# Designing a minibinder for a bacteriocin immunity protein

Target, the bacteriocin immunity protein of Erysipelotrichaceae bacterium RD49: MNKADKIKAIQKTILGAEKQPGDEVILHDLLEKTGDIKRNYQDYLTTGDLDIELQQIPDADYELCTALLTAILREGYHSMFDNTIRQRAKAGQIRSLLERMVETLQNSKS

Starting binder: SRQMREVFEQAEKVRQAIKAHPAVPLEDIKKLVEELIKLANPYIEKLRKGEEGGLSKEQREQLIEILERILTVSKLFLRMESN

A model of the two together, with the target as the first chain:
């Protein structure tokens, strides 16, 4: 999937996530479509505390953003009875990640 | 009810198996999720029809939402680990 198609897919997902905060299906579908599910996401993280890692979004590159989004999905799947993805969406963390992903793709035109 | 207990006991087995992966092989988790679907779908239908005695309409709707989310999350986990 080329950069322009990734940007369009991410922007569509931002709109969908605003309509239904915590919709894990649209986030998972995005990462599958872009090929950005990070099974090795732990290799991108410096701590075991996702809350601390999510403070780094303004400085994150594309790969770290997708690793963080993968981590959020896995957190939601492991917690099952709690809707932790909805909690992170309401905190603005999903939107911040998706917007930063677009920003990094737009800035990588060298 | 016994049916509700069976559904949530199976959901707990799925949750523990997902937590223990990769020590629990993905194929075993698939079987646990298939069993969960078989137990949960009839119970969700019972809740929709209002046939679970002792629950208010609001309680039934909350349970349906919880169960459908559990099924969705279980299937998404399997999709993620299959890529």
């Amino acid at each position: 999937m080329n950069k322009a198609d990734k940007i369009k897919a991410i922007q569509k997902t931002i709109l969908g996530a605003e309509k239904q905060p915590g919709d894990e299906v649209i986030l998972h579908d995005l990462l599958e479509k872009t090929g950005d599910i990070k099974r090795n996401y732990q290799d991108y993280l410096t701590t075991g505390d996702l809350d601390i890692e999510l403070q780094q979004i303004p400085d994150a590159d594309y790969e770290l953003c997708t690793a963080l989004l993968t981590a959020i999905l896995r957190e939601g799947y492991h917690s099952m009875f709690d809707n932790t993805i909805r909690q992170r969406a309401k905190a603005g963390q999903i939107r911040s990640l998706l917007e930063r992903m677009v920003e990094t793709l737009q800035n990588s035109k060298s | 009810s016994r049916q509700m207990r069976e559904v949530f006991e199976q959901a707990e087995k799925v949750r523990q198996a997902i937590k223990a992966h990769p020590a629990v092989p993905l194929e075993d988790i698939k079987k646990l999720v298939e069993e969960l679907i078989k137990l949960a779908n009839p119970y969700i239908e019972k809740l929709r029809k209002g046939e679970e005695g002792g629950l208010s309409k609001e309680q039934r709707e909350q349970l349906i939402e919880i169960l459908e989310r559990i099924l969705t999350v279980s299937k998404l986990f399997l999709r993620m680990e299959s890529n």

All structures and binding outcomes here are computed predictions, not measurements.

## Helix 3 of the binder

Is V73F+F77I a stronger or weaker candidate than the template (the best design so far, initially the starting binder)?

Result: Far weaker, by prediction, so the template stays. Both original helix 3 residues pack against target Y77, and the mutant has no reliable placement. Shifting bulk between them may spoil that fit.

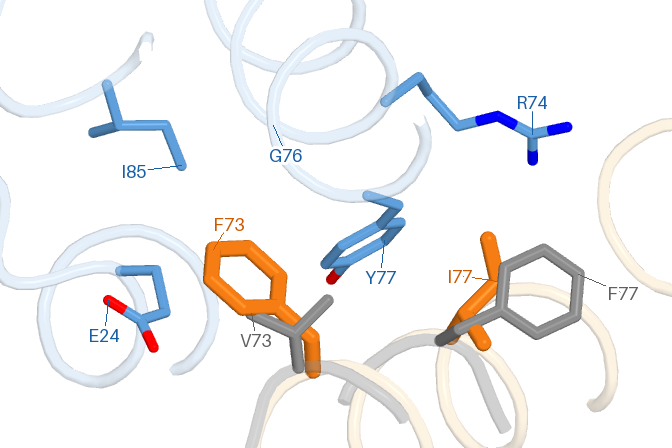
V73F+F77I near target R74 and Y77, with old side chains gray, new ones orange and target residues blue. Dashes in these pictures mark polar contacts in a single prediction; the discussion ignores those that don't recur across predictions.

Does I70R+M80E outperform the template?

Result: Yes, in the prediction, and it becomes the template. On helix 3, I70 packs against target M80 and F81, whereas R70 hydrogen-bonds to the backbone of target Y77 and S79. Binder M80 lies against target H28, I37, L73, R74 and Y77; E80 forms a salt bridge to target R74 and hydrogen bonds to target H28 and Y77. Both mutations plausibly satisfy polar groups that hydrophobic side chains cannot, though neither is tested alone.

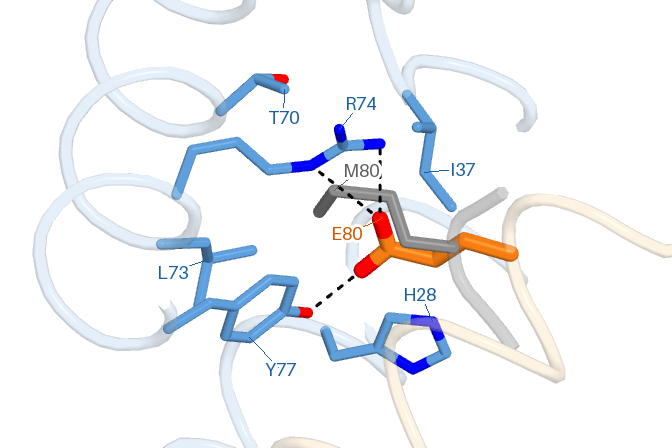
M80E with target H28, R74 and Y77.

How does predicted affinity change with E80Y+E81Q?

Result: It falls sharply. Both glutamates pair with target R74. Y80 packs against target H28 and I37 without E80's polar bonds, and Q81 only grazes the arginine. Removing both negative charges probably explains the loss.

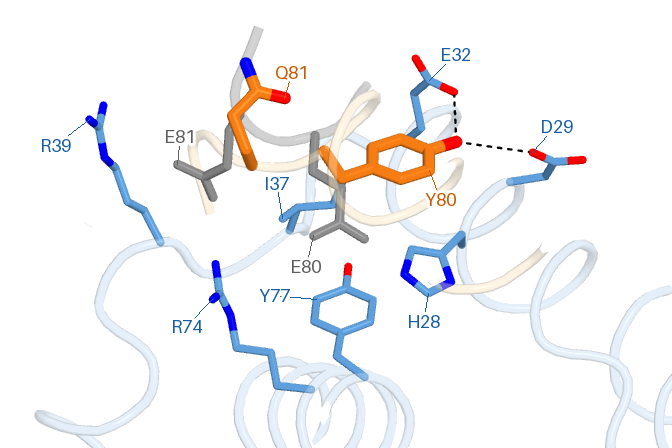
E80Y+E81Q with target H28, I37 and R74.

Does R70E+L76M improve complementarity at the interface?

Result: No, predicted binding is much worse, with no dependable bound structure. Glutamate cannot donate R70's hydrogen bonds to the target backbone. Methionine may also fit less snugly where helix 3's L76 meets target E24, V25, H28 and Y77.

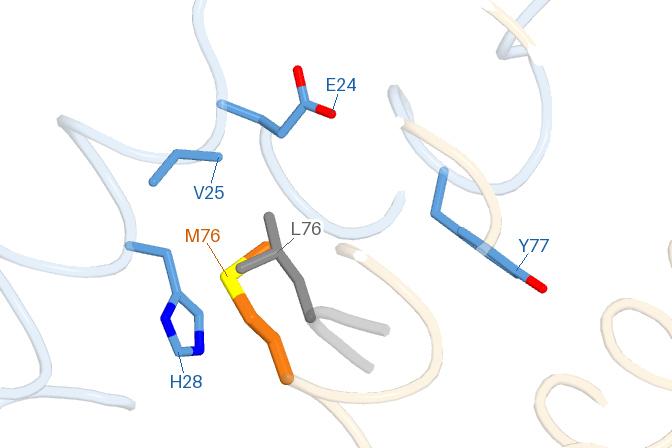
L76M with target E24, V25, H28 and Y77.

## Around the target's M80 and F81

Would A11Y+I66Q be a stronger or weaker candidate?

Result: Much weaker, the prediction suggests, and its position on the target is uncertain. A11 on helix 1 touches target M80, and I66 on helix 3 touches target F81. Tyrosine could crowd the first contact, while polar glutamine could weaken the second.

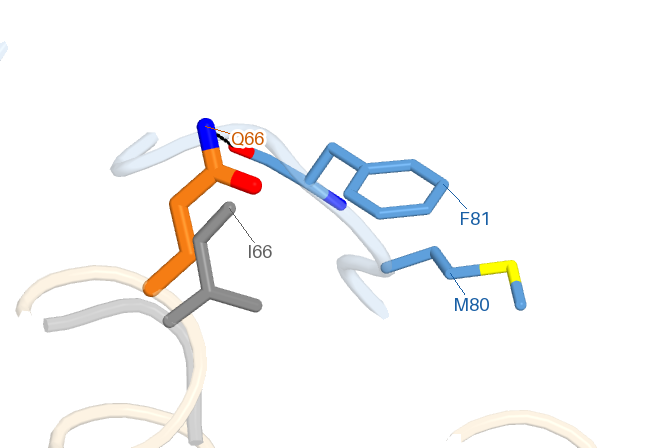
I66Q beside target M80 and F81.

Does I66Y+E80D outperform the template?

Result: No, it is predicted to do far worse. Y66 still packs against target F81. D80 keeps the hydrogen bonds to target H28 and Y77 but loses the salt bridge to target R74. Aspartate is one carbon shorter, so reach may matter alongside charge, although the tyrosine could share the blame.

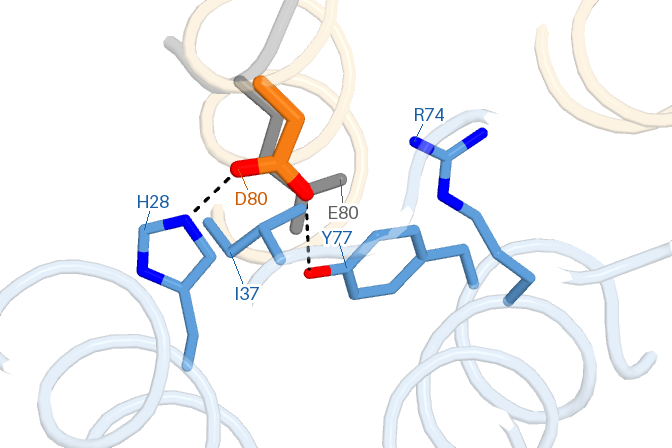
E80D with target H28, R74 and Y77.

What does A11S+L76M do to predicted affinity?

Result: It drops steeply, leaving no credible docked arrangement. Serine puts a hydroxyl where A11 meets hydrophobic target M80, and methionine again replaces L76 beside target V25. L76M recurs in two large losses, making it suspect without isolating it.

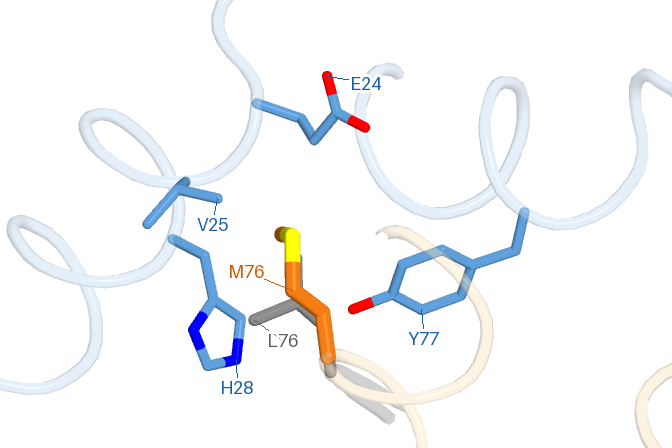
L76M beside target V25 and H28.

## Helix 1 and the arginines of helix 3

Does I18L+R69F improve the fit to the target?

Result: No, modelled binding worsens greatly and the placement becomes unreliable. I18 on helix 1 only brushes target H78. R69, however, forms a salt bridge with target E24 and hydrogen bonds to the backbone of target G76, S79 and D82. Phenylalanine can supply none of these, making it the likelier cause.

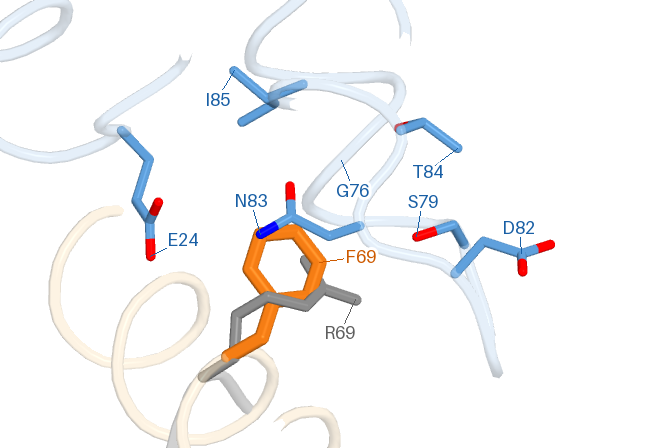
R69F with target E24, G76, S79 and D82.

Is K19I+H21G a stronger or weaker candidate?

Result: Stronger, by prediction, and both mutations enter the template. Late in helix 1, I19 packs against target H78 as K19 does, perhaps offering the ring a better nonpolar surface. Loop position 21 has no lasting target contact either way. Binder I18 gains packing on target Y77, but E80 loses target H28, so the contacts only partly explain the gain.

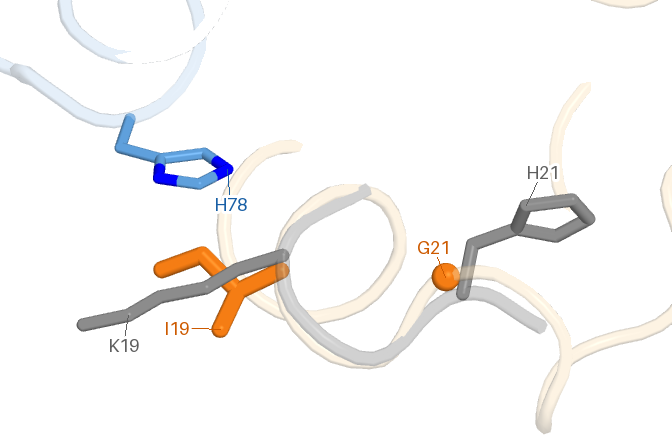
K19I+H21G with target H78.

Does M4R+R70P outperform the template?

Result: No, it falls far short in the prediction, without a trustworthy binding position. M4 on helix 1 makes no consistent target contact. Proline removes R70's bonds to the backbone of target Y77 and S79 and may distort helix 3, so it is the more probable culprit.

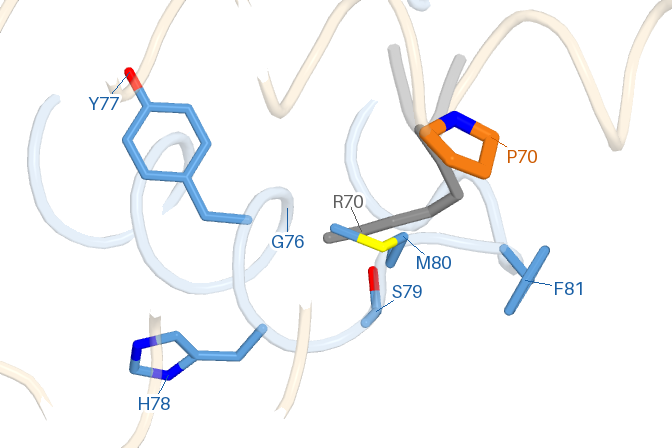
R70P with target Y77, S79 and M80.

How does predicted affinity respond to F8W+L76F?

Result: It falls a long way, and no convincing complex forms. F8 on helix 1 rests on target F81, and L76 on target E24, V25 and H28. Both replacements are larger and may overfill these sites.

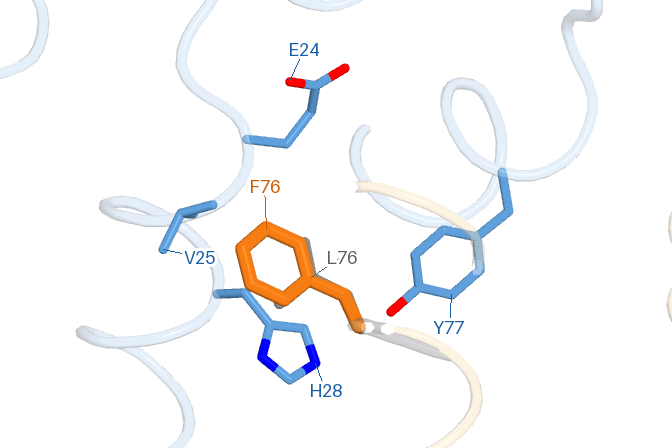
L76F, laid onto the template's pose, with target E24, V25 and H28.

Does I18K+R69H improve complementarity?

Result: No, expected binding is much poorer, with the binder's placement in doubt. Lysine brings charge to where I18 now packs against target Y77. Histidine, shorter than arginine and mostly neutral, probably cannot bridge target E24 and the nearby backbone as R69 does.

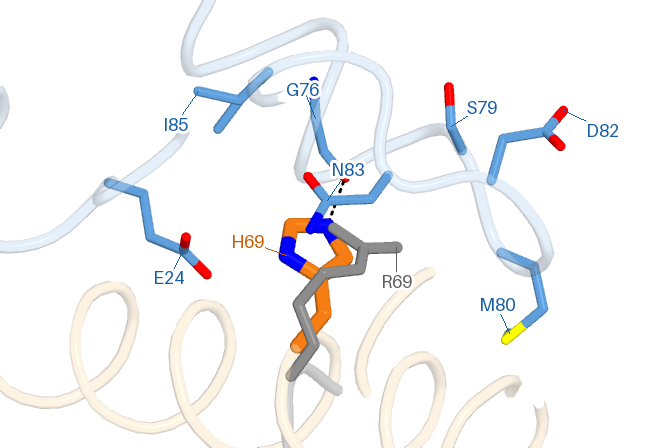
R69H with target E24, G76, S79 and D82.

## Along both contact helices

Would Q62K+E80Q be a stronger or weaker candidate?

Result: Weaker, the prediction indicates. Position 62 on helix 3 has no persistent target contact before or after. Q80 retains E80's contacts with target I37, R39 and Y77 but loses the salt bridge to target R74. Although binder E81 picks up that arginine, the comparison suggests that charge at position 80 matters.

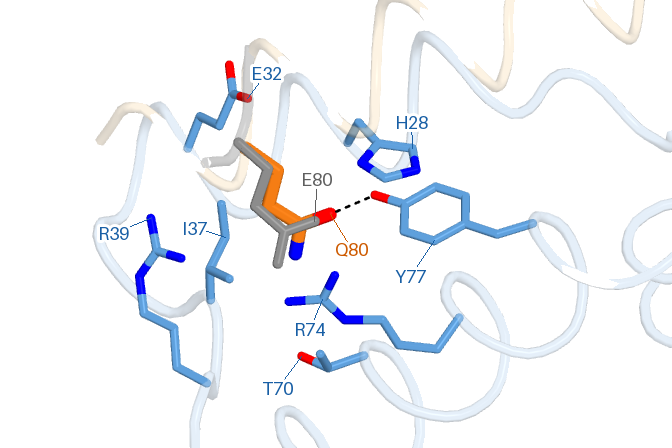
E80Q with target I37, R39, R74 and Y77.

Does V73A+L76I outperform the template?

Result: No, it is computed to bind far worse, and its docking is uncertain. Alanine shrinks the side chain that V73 sets against target E24 and Y77. Isoleucine branches closer to the backbone than L76, possibly disturbing the fit against target V25 and H28.

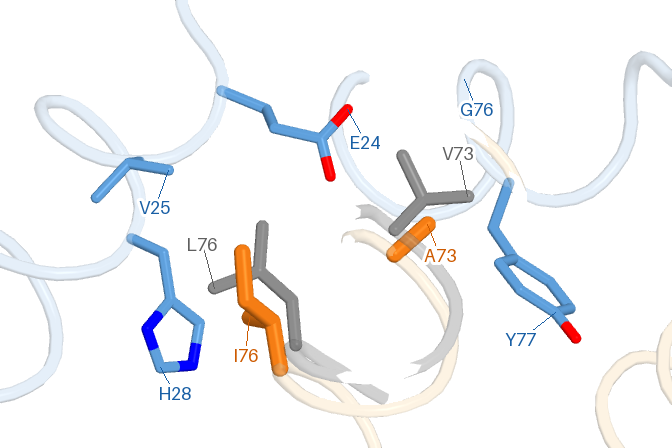
V73A+L76I with target E24, V25, H28 and Y77.

What happens to predicted affinity with A11I+E12W?

Result: It declines steeply, with no reliable bound geometry. A11 and E12 on helix 1 both touch target M80. Enlarging both may leave the methionine too little room.

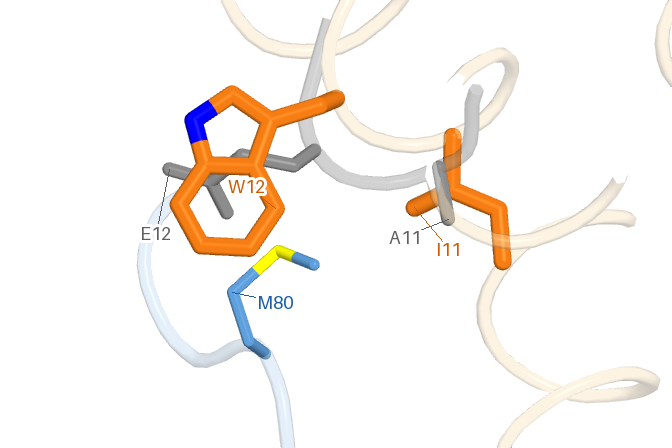
A11I+E12W beside target M80.

Does V7A+I19V improve the fit to the target?

Result: Yes, predicted binding improves, and this mutant becomes the template. Position 7 on helix 1 has no regular target contact in either form, and V19 keeps I19's packing on target H78. Binder R69 gains a hydrogen bond to the backbone of target M80, while E12 loses touch with that residue. The smaller side chains may let the helices settle differently, but the contacts give no clear cause.

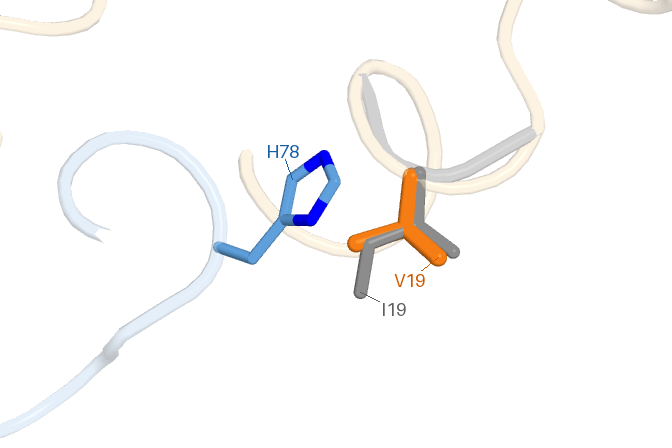
I19V beside target H78.

Is V73F+E81L a stronger or weaker candidate?

Result: Weaker, by prediction. F73 adds target G76 and I85 to valine's contacts, but L81 gives up the salt bridge to target R74, and binder R69 loses its own to target E24. The extra packing apparently does not compensate. V73F still docks here, hinting that F77I contributes to the first mutant's loss, though the templates differ.

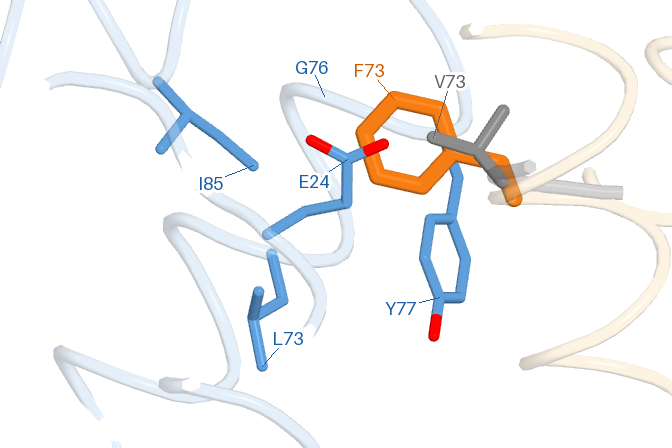
V73F with target E24, G76, Y77 and I85.

Does L76F+F77E outperform the template?

Result: No, its predicted binding is far worse, with no dependable placement. Phenylalanine may again crowd L76's site beside target V25 and H28, while glutamate replaces F77's aromatic packing on target Y77 with a charge.

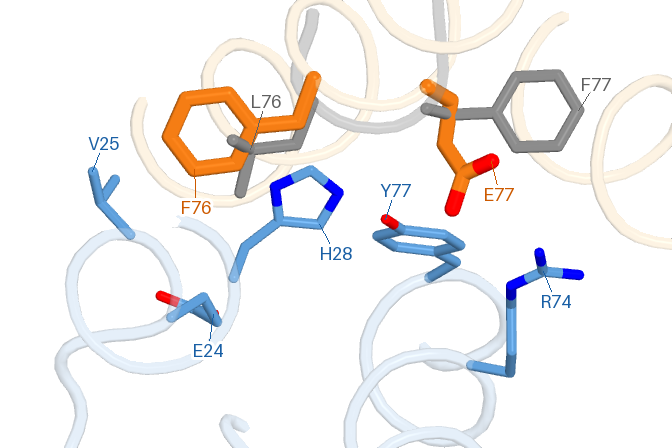
L76F+F77E, laid onto the template's pose, with target V25, H28 and Y77.

## What the target wants

The best design carries V7A+K19V+H21G+I70R+M80E and is predicted to bind far better than the start, with a confidently modelled interface.

Final sequence: SRQMREAFEQAEKVRQAIVAGPAVPLEDIKKLVEELIKLANPYIEKLRKGEEGGLSKEQREQLIEILERRLTVSKLFLREESN

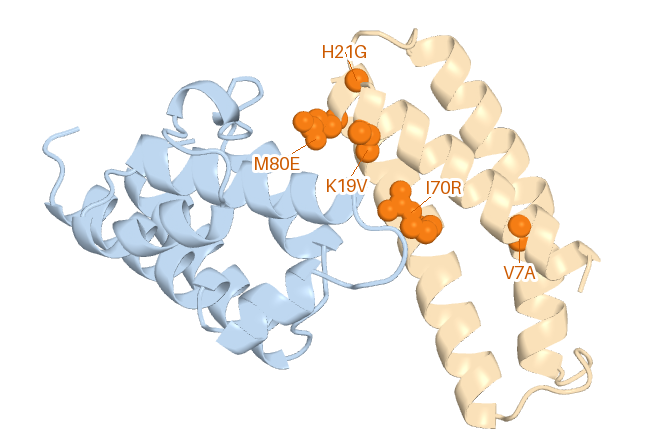
The final complex, with the target pale blue, the binder pale orange and side chains that differ from the start as orange spheres.

Because mutations come in pairs, preferences at single positions are inferences. On helix 3, the predictions favor long, charged side chains: R69 for target E24 and the loop backbone, R70 for the backbone of target Y77 and S79, and E80 and E81 for target R74. Binder E65 also pairs with target R86, and R79 with target D29 and E32, though neither is varied.

Among these charges, the predictions favor closely fitted hydrophobic residues: V73 and F77 on target Y77, L76 against target V25 and H28, F8 and I66 on target F81, a small A11 beside target M80, and V19 on target H78, which binder R15 also contacts.

They disfavor shortening or neutralizing E80, replacing R69 or R70, reshaping L76, losing the ring at position 77, and adding bulk or polarity at position 11.